Student: The target is a PII-uridylyltransferase/Glutamine-synthetase adenylyltransferase domain-containing protein from Cellvibrionales: MRARMRSELTAQKDNATRFDLKRDPGGIVDIEFVVQFLVLAHADEFPSLTKWSDVIRLLEALGQKLLISPADASALSEAYLAYRGAIHVLTLEGLGPRVSDAAYSSQREQVRRVAESLLPGL

The starting antibody Fv, numbered sequentially along each chain, is: VH: EVQLQESGPSLVKPSQTLSLTCSVTGVSIKFRPLNWIRKFPGNKFEYMGYINFRGYTKYNPSLKSRISFTRDTSKNQFYLKLNSVTTEDTATYYCAINFLQIWGAGTTVTVSS VL: DVVMTQSPVSLPVSLGDQASISCRSSQSVSNSNGDSFVHWFLQKPGQSPKLLIYKNSLRLSGVPDRFSGSGSGTDFTFKISRVEAEDLGVYFCFQDLQPFYTFGGGTKLEIK

Modelled complex:
């Protein structure tokens, strides 16, 4: 784990085939848009959803209300935590939010799948 | 009280298209994933797929070339079409929302000559 | 596809007995954190299915605490601590972790 994490982080300087943890498809911005949209869509029915700004707490609440499938809620939460953890390490090292294009491939695909199913394409 | 009700033909001939409607009362379908499930004779369920509140669909690969979902938020209804039916499509068809928390009563469709 | 295998197919009980239903998946339906994406439904005679338990062990609001789920990895168990007449029907497991989502074959809970 630790050695693999360092290898993925040090590959950041090769920008040709990088994954941007924040902005690329399957990244943090997709997760945040999904959460923001679901909160807005259901806030009248469930006013408690407006109580939190924490993405993880909101994903848990949305999942407990079955407004998103349990597996999808967990996939988004786990990816978000992993990406935030990676960004925190990169920031402490003075680096931007990019990792190897091979990194997080499973999490990225799951987030892309959920985001494409829930966010606008038309 | 939230209620879902399936409607459509109870008998369809082989090679025809099956069309079903799910009518929803008590809650808007506008922002909810909308699911179709069927139960074959012998208590075997098959999850058929969903249409989400943005109009994106995901279908069971076993049905992909034959099935389509649509919705009409102004009527609070969503729809299933299944093309080229055979006797193997004989089943009770259910609609569901909120992950499969709330189900319709089901409608039985027989495919027979 | 993930095959969900339930046993027994039929479970005769007396009222007040404990009932135990097994569901085994052909692939893991648990994530790396140990959360399991197995859900349990009851279909009573003449009714539509009702979701009782989601994520293996979480009861929906209004579901009595005599219903419970446990297990991990590929082996899951649904239990009723004291069977009541209203519990009779067919129980199904369902998984939504691995696409495409699949149901078990059902277990009929019936009076001896």

Tutor: All structures and binding effects here are computed, not measured.

Student: With H: and L: marking the antibody chains and target residues unprefixed, does combining H:F31→Q, L:N31→Y, L:N33→Y and L:Y54→W improve affinity?

Tutor: No, predicted affinity drops sharply. In the parent, our best design so far, H:F31 rests against F37 and A41, and L:Y54 against L66. Both CDR-L1 asparagines hydrogen-bond to E78, where tyrosines may be too bulky. The variant has no reliable pose, so the cause is uncertain.

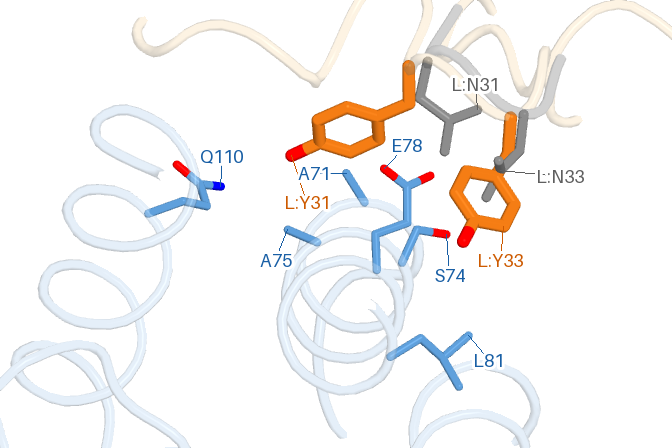
L:N31→Y and L:N33→Y near S74 and E78, with old side chains gray, new ones orange and target residues blue. Dashes in these pictures mark polar contacts in a single prediction; the discussion ignores those that don't recur across predictions.

Student: Would the L:S32→H variant bind more weakly than the parent, or more strongly?

Tutor: Probably neither; the predictions are roughly equal. This CDR-L1 serine only grazes E78, whereas histidine packs and hydrogen-bonds there. The added contacts bring no clear benefit, so serine stays.

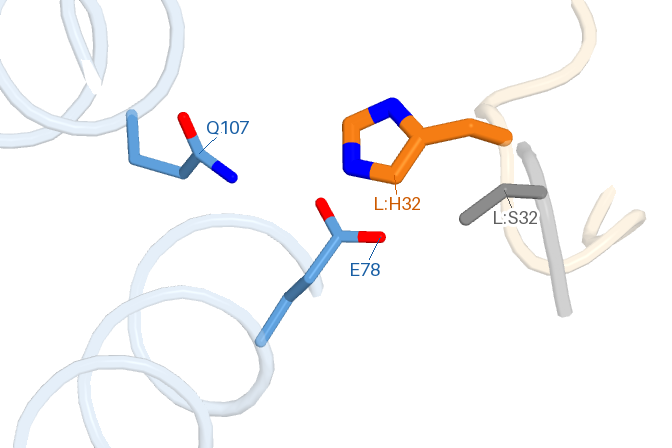
L:S32→H with E78 and Q107.

Student: Tell me whether H:R54→M, H:K58→Q, H:N98→V and L:F37→Y leave binding better or worse.

Tutor: Far worse, by prediction. The parent's H:R54 lies against L119 and P120, and L:F37 against P70, A71 and S74, while H:N98 hardly reaches L66. Disturbing that packing may outweigh relieving the repulsion between H:K58 and R113, but there is no dependable pose to check.

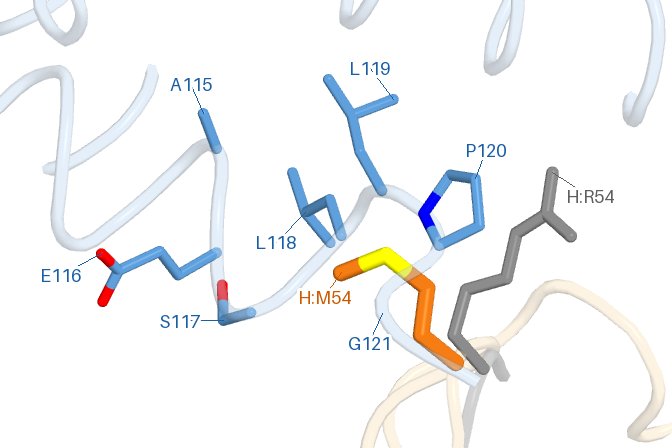
H:R54→M near L119 and P120, overlaid on the parent's pose.

Student: Is the set H:F31→Y, H:N52→Q, H:Q101→I and L:D96→W expected to enhance or reduce affinity?

Tutor: It is expected to reduce it greatly. In CDR-L3, L:D96 hydrogen-bonds to S69 and the A71 backbone, which tryptophan is unlikely to reproduce. The heavy-chain substitutions also alter residues touching F37, S117 and L66, and no convincing pose emerges, so blame cannot be assigned.

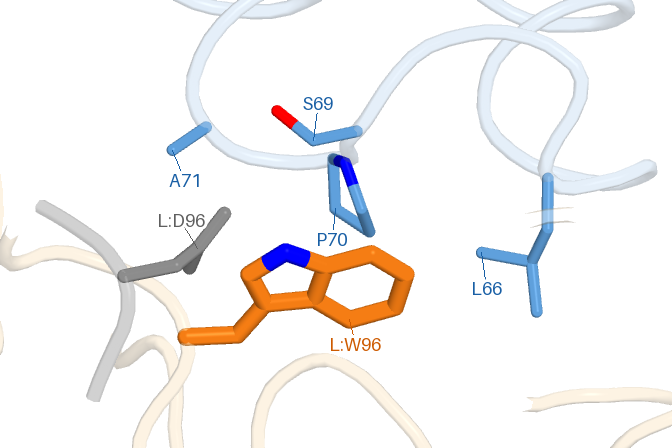
L:D96→W with S69, P70 and A71.

Student: I'm deciding whether to order the variant with H:Y56→T and L:D96→E. Does it bind better or worse?

Tutor: Better; predicted binding improves, and this becomes the parent. Glutamate keeps the bonds to S69 and A71, perhaps at a more comfortable reach. In CDR-H2, threonine gives up most of tyrosine's contact with S117. Elsewhere, H:F99 gains a backbone hydrogen bond with L66, and H:N52 loses its bond to the S117 backbone. Either substitution could be responsible.

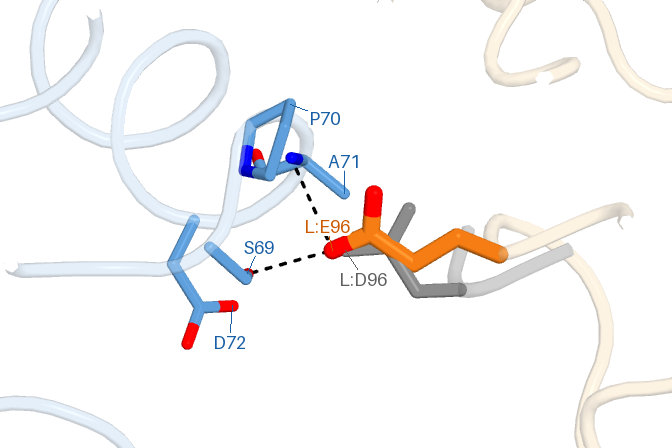
L:D96→E beside S69, P70, A71 and D72.

Student: Do H:F31→L and L:Y54→H reduce the binder's hold?

Tutor: Yes, the modelled hold is much reduced. Leucine in CDR-H1 still meets F37 and A41, but the backbone hydrogen bond to H42 disappears. Histidine at framework position L:54 contacts Q64 and L66 instead of P70. Either site may need its original ring.

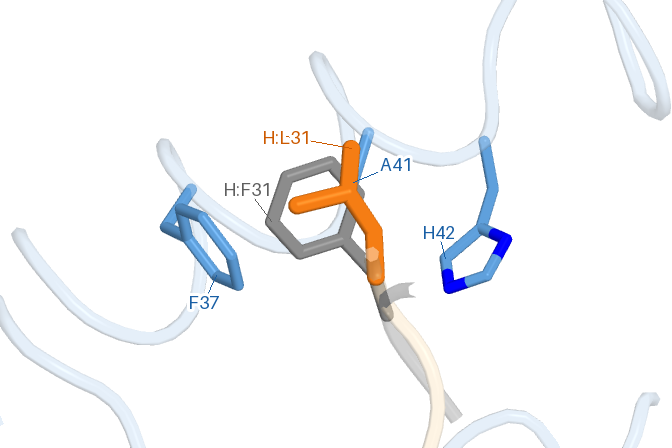
H:F31→L with F37, A41 and H42.

Student: Would L:D35→N make binding weaker or stronger?

Tutor: Stronger, the prediction says. Aspartate in CDR-L1 places a negative charge beside E78. Asparagine is similar in size but neutral, and donates a hydrogen bond to it. This lone substitution probably turns repulsion into attraction, and it carries forward.

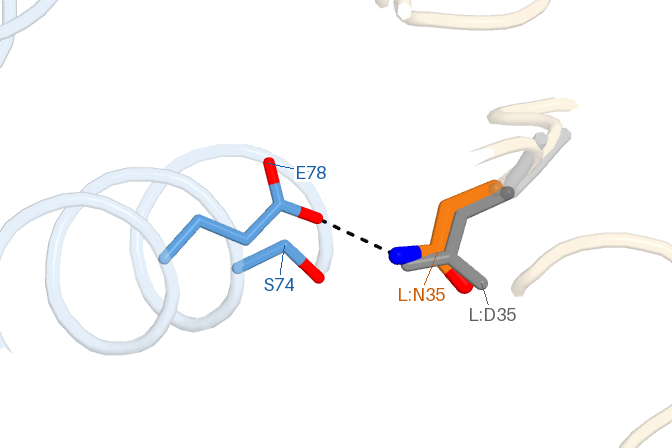
L:D35→N near S74 and E78.

Student: Tell me whether L:F37→A with L:Y54→R binds better or worse than the parent.

Tutor: Far worse in the model. Both aromatic rings lie against P70, and L:F37 also covers A71 and S74. Aromatic faces suit proline, so losing them plausibly strips away useful packing, though the variant cannot be placed reliably.

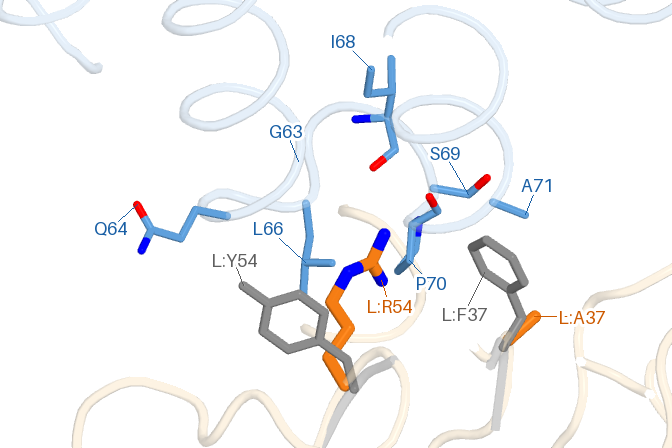
L:F37→A and L:Y54→R around L66, P70 and A71, overlaid on the parent's pose.

Student: Are H:F53→I, H:R54→S, H:Q101→S and L:N33→S together expected to be affinity-enhancing or affinity-reducing?

Tutor: Expected to be enhancing, and all four are kept. Isoleucine preserves the hydrophobic contacts with F37 and L118. Serine at H:54 trades arginine's bonds to the E116 and L119 backbones for one to the S117 backbone, and both new CDR-H2 residues also bond to S117 through their own backbones. Smaller side chains may let this loop settle closer, although H:N52 loses a bond to S117. H:S101 largely lets go of L66, while L:S33 still bonds to E78. No single contribution is isolated.

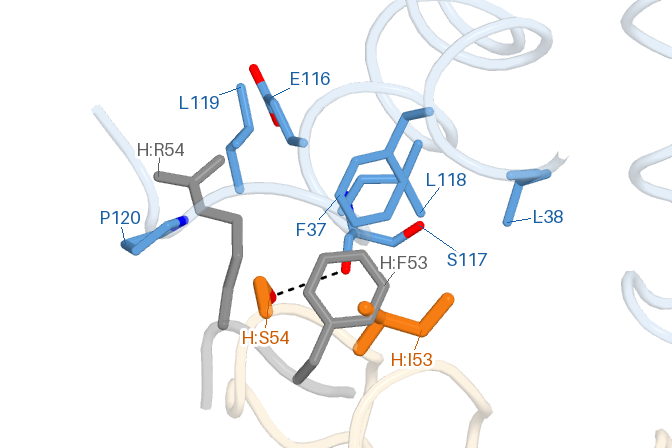
H:F53→I and H:R54→S with F37, S117, L118 and P120.

Student: Before I order H:R32→Y with H:N52→S, does that variant bind better or worse?

Tutor: Neither; it is predicted to be about the same, so the parent stays. Tyrosine replaces the E45 salt bridge with a hydrogen bond and leans on H42 and L67. Serine adds a bond to the S117 backbone, but H:F31 loses contact with F37. Gains and losses may cancel.

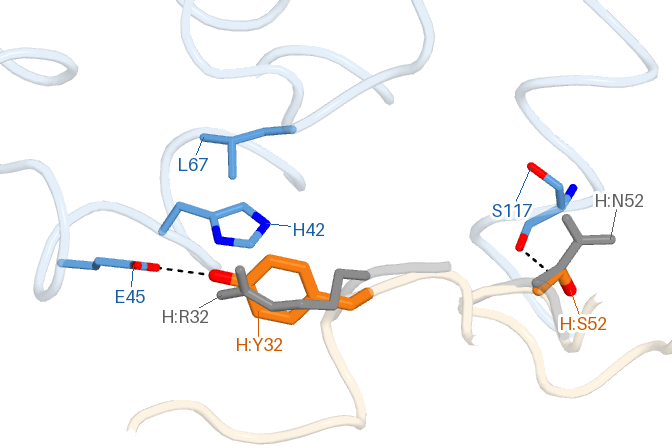
H:R32→Y and H:N52→S with H42, E45, L67 and S117.

Student: Do H:R32→K, H:I53→M, H:S54→F and L:K55→Q loosen the hold on the target?

Tutor: Yes, the predicted hold is far weaker. Lysine preserves the E45 salt bridge, but H:53 and H:54 lose their bonds to the S117 backbone, and L:55 loses its bond to S74. Phenylalanine's packing along L118 to P120 apparently cannot compensate.

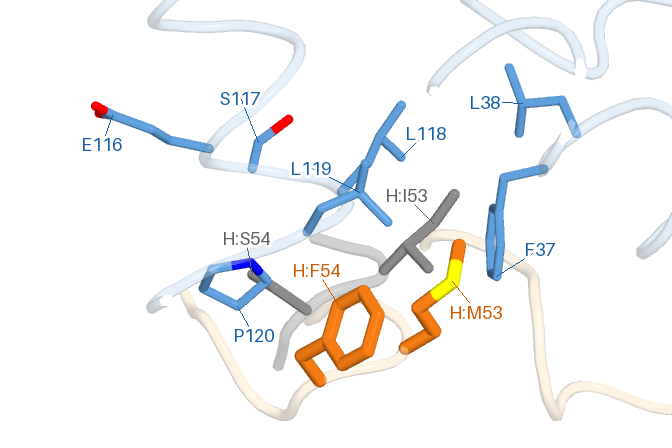
H:I53→M and H:S54→F near F37 and S117 to P120.

Student: Does combining H:R32→Y, H:S54→K, L:Y54→H and L:L60→V improve affinity?

Tutor: No, computed affinity falls steeply. Lysine reaches toward E116 and L119, and the S117 bonds from H:53 and H:54 vanish again, a plausible cause. H:F31 also loses its bond to H42. The other substitutions retain contacts: H:Y32 bonds to H42 and E45, L:H54 adds Q64 and L66 to P70, and L:V60 still touches L66.

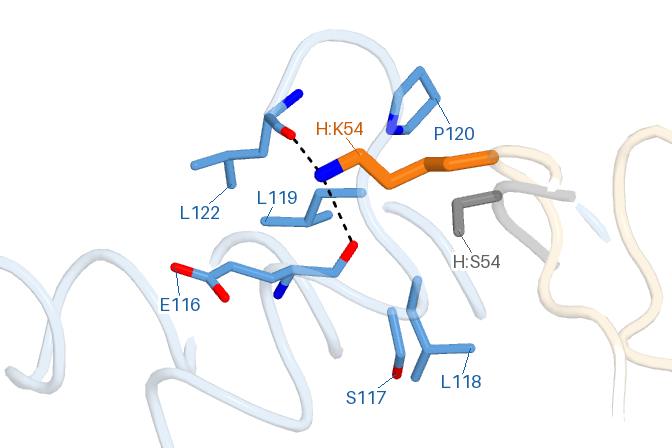
H:S54→K with E116, S117 and L119.

Student: Would the variant with H:K30→T and H:P33→Y bind more weakly or more strongly?

Tutor: More weakly, according to the model. H:30 makes no lasting contact either way. Proline only brushes L67, whereas tyrosine reaches L118, and H:I53 loses its backbone bond with S117. The larger ring may nudge CDR-H2, or proline may help shape CDR-H1.

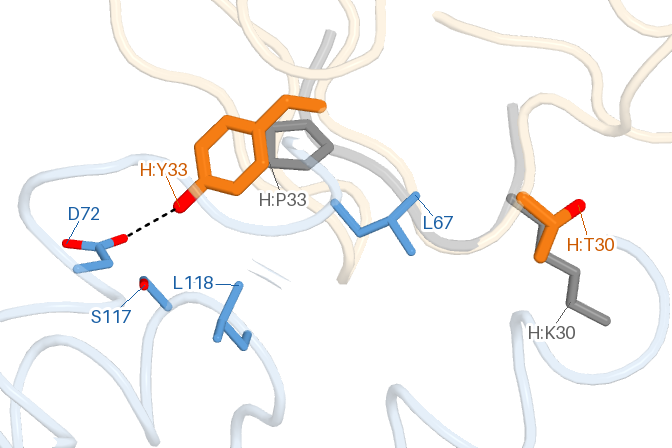
H:K30→T and H:P33→Y with L67, S117 and L118.

Student: Tell me whether L:P99→R leaves binding better or worse.

Tutor: Neither; predicted binding looks about equal. Neither residue at this CDR-L3 position makes consistent contact with the target, which probably explains it. Proline stays.

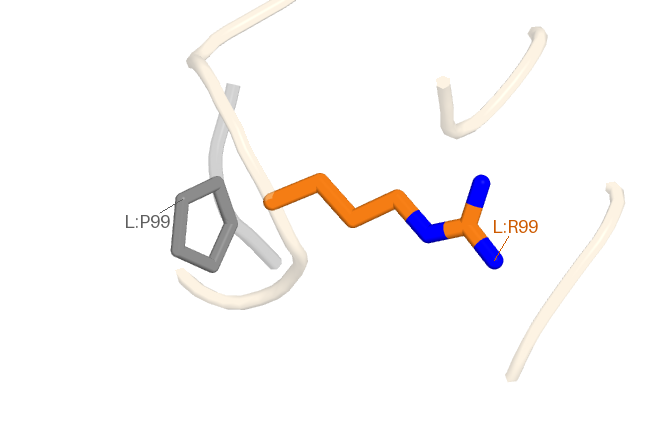
L:P99→R, with no target residue close enough to draw.

Student: Should H:S101→M, L:N35→L, L:Y54→H and L:E96→K enhance or reduce affinity?

Tutor: They are expected to reduce it greatly. Leucine cannot make asparagine's bond to E78, and lysine cannot accept hydrogen bonds as glutamate can at S69 and A71. The tyrosine against P70 also goes, while H:S101 has little contact to lose. Without a trustworthy pose, these remain possible explanations.

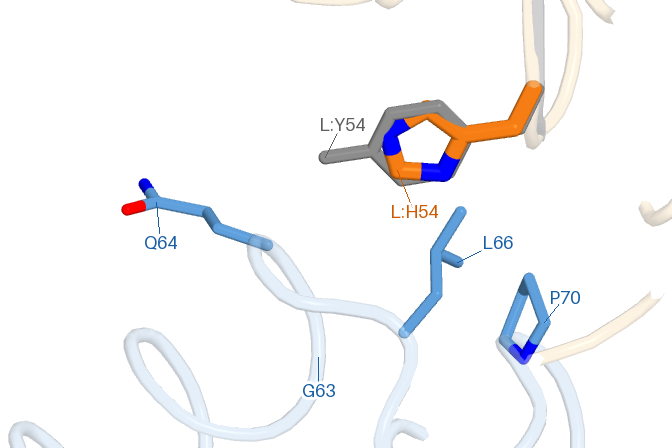
L:Y54→H near Q64, L66 and P70, overlaid on the parent's pose.

Student: Which design is best overall?

Tutor: The one carrying H:F53→I, H:R54→S, H:Y56→T, H:Q101→S, L:N33→S, L:D35→N and L:D96→E. It has a confidently modelled interface and is predicted to bind far better than the start: VH: EVQLQESGPSLVKPSQTLSLTCSVTGVSIKFRPLNWIRKFPGNKFEYMGYINISGTTKYNPSLKSRISFTRDTSKNQFYLKLNSVTTEDTATYYCAINFLSIWGAGTTVTVSS VL: DVVMTQSPVSLPVSLGDQASISCRSSQSVSNSSGNSFVHWFLQKPGQSPKLLIYKNSLRLSGVPDRFSGSGSGTDFTFKISRVEAEDLGVYFCFQELQPFYTFGGGTKLEIK

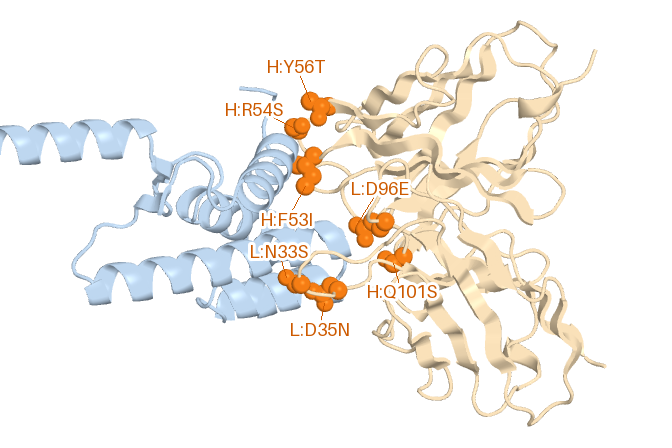
The final complex, with the target pale blue, the binder pale orange and side chains that differ from the start as orange spheres.

Student: What does this target want from a binder?

Tutor: The predictions favor neutral hydrogen-bond donors around E78, at L:31, L:33 and L:35, with the clearest evidence for asparagine over aspartate at L:35. They favor a carboxylate at L:96 facing S69 and A71, and aromatic rings around P70, supplied by H:F99, L:F37, L:H39 and L:Y54.

Elsewhere, they favor hydrophobic packing from H:F31 and H:I53 onto the target's F37, and a small polar residue at H:54 that bonds to the S117 backbone. H:R32 pairs with E45, though that salt bridge appears replaceable.

They argue against negative charge near E78 and, less certainly because those substitutions come in groups, against bulk at H:54 or replacing H:F31, L:F37 or L:Y54. Extra contacts alone do not ensure better predicted binding.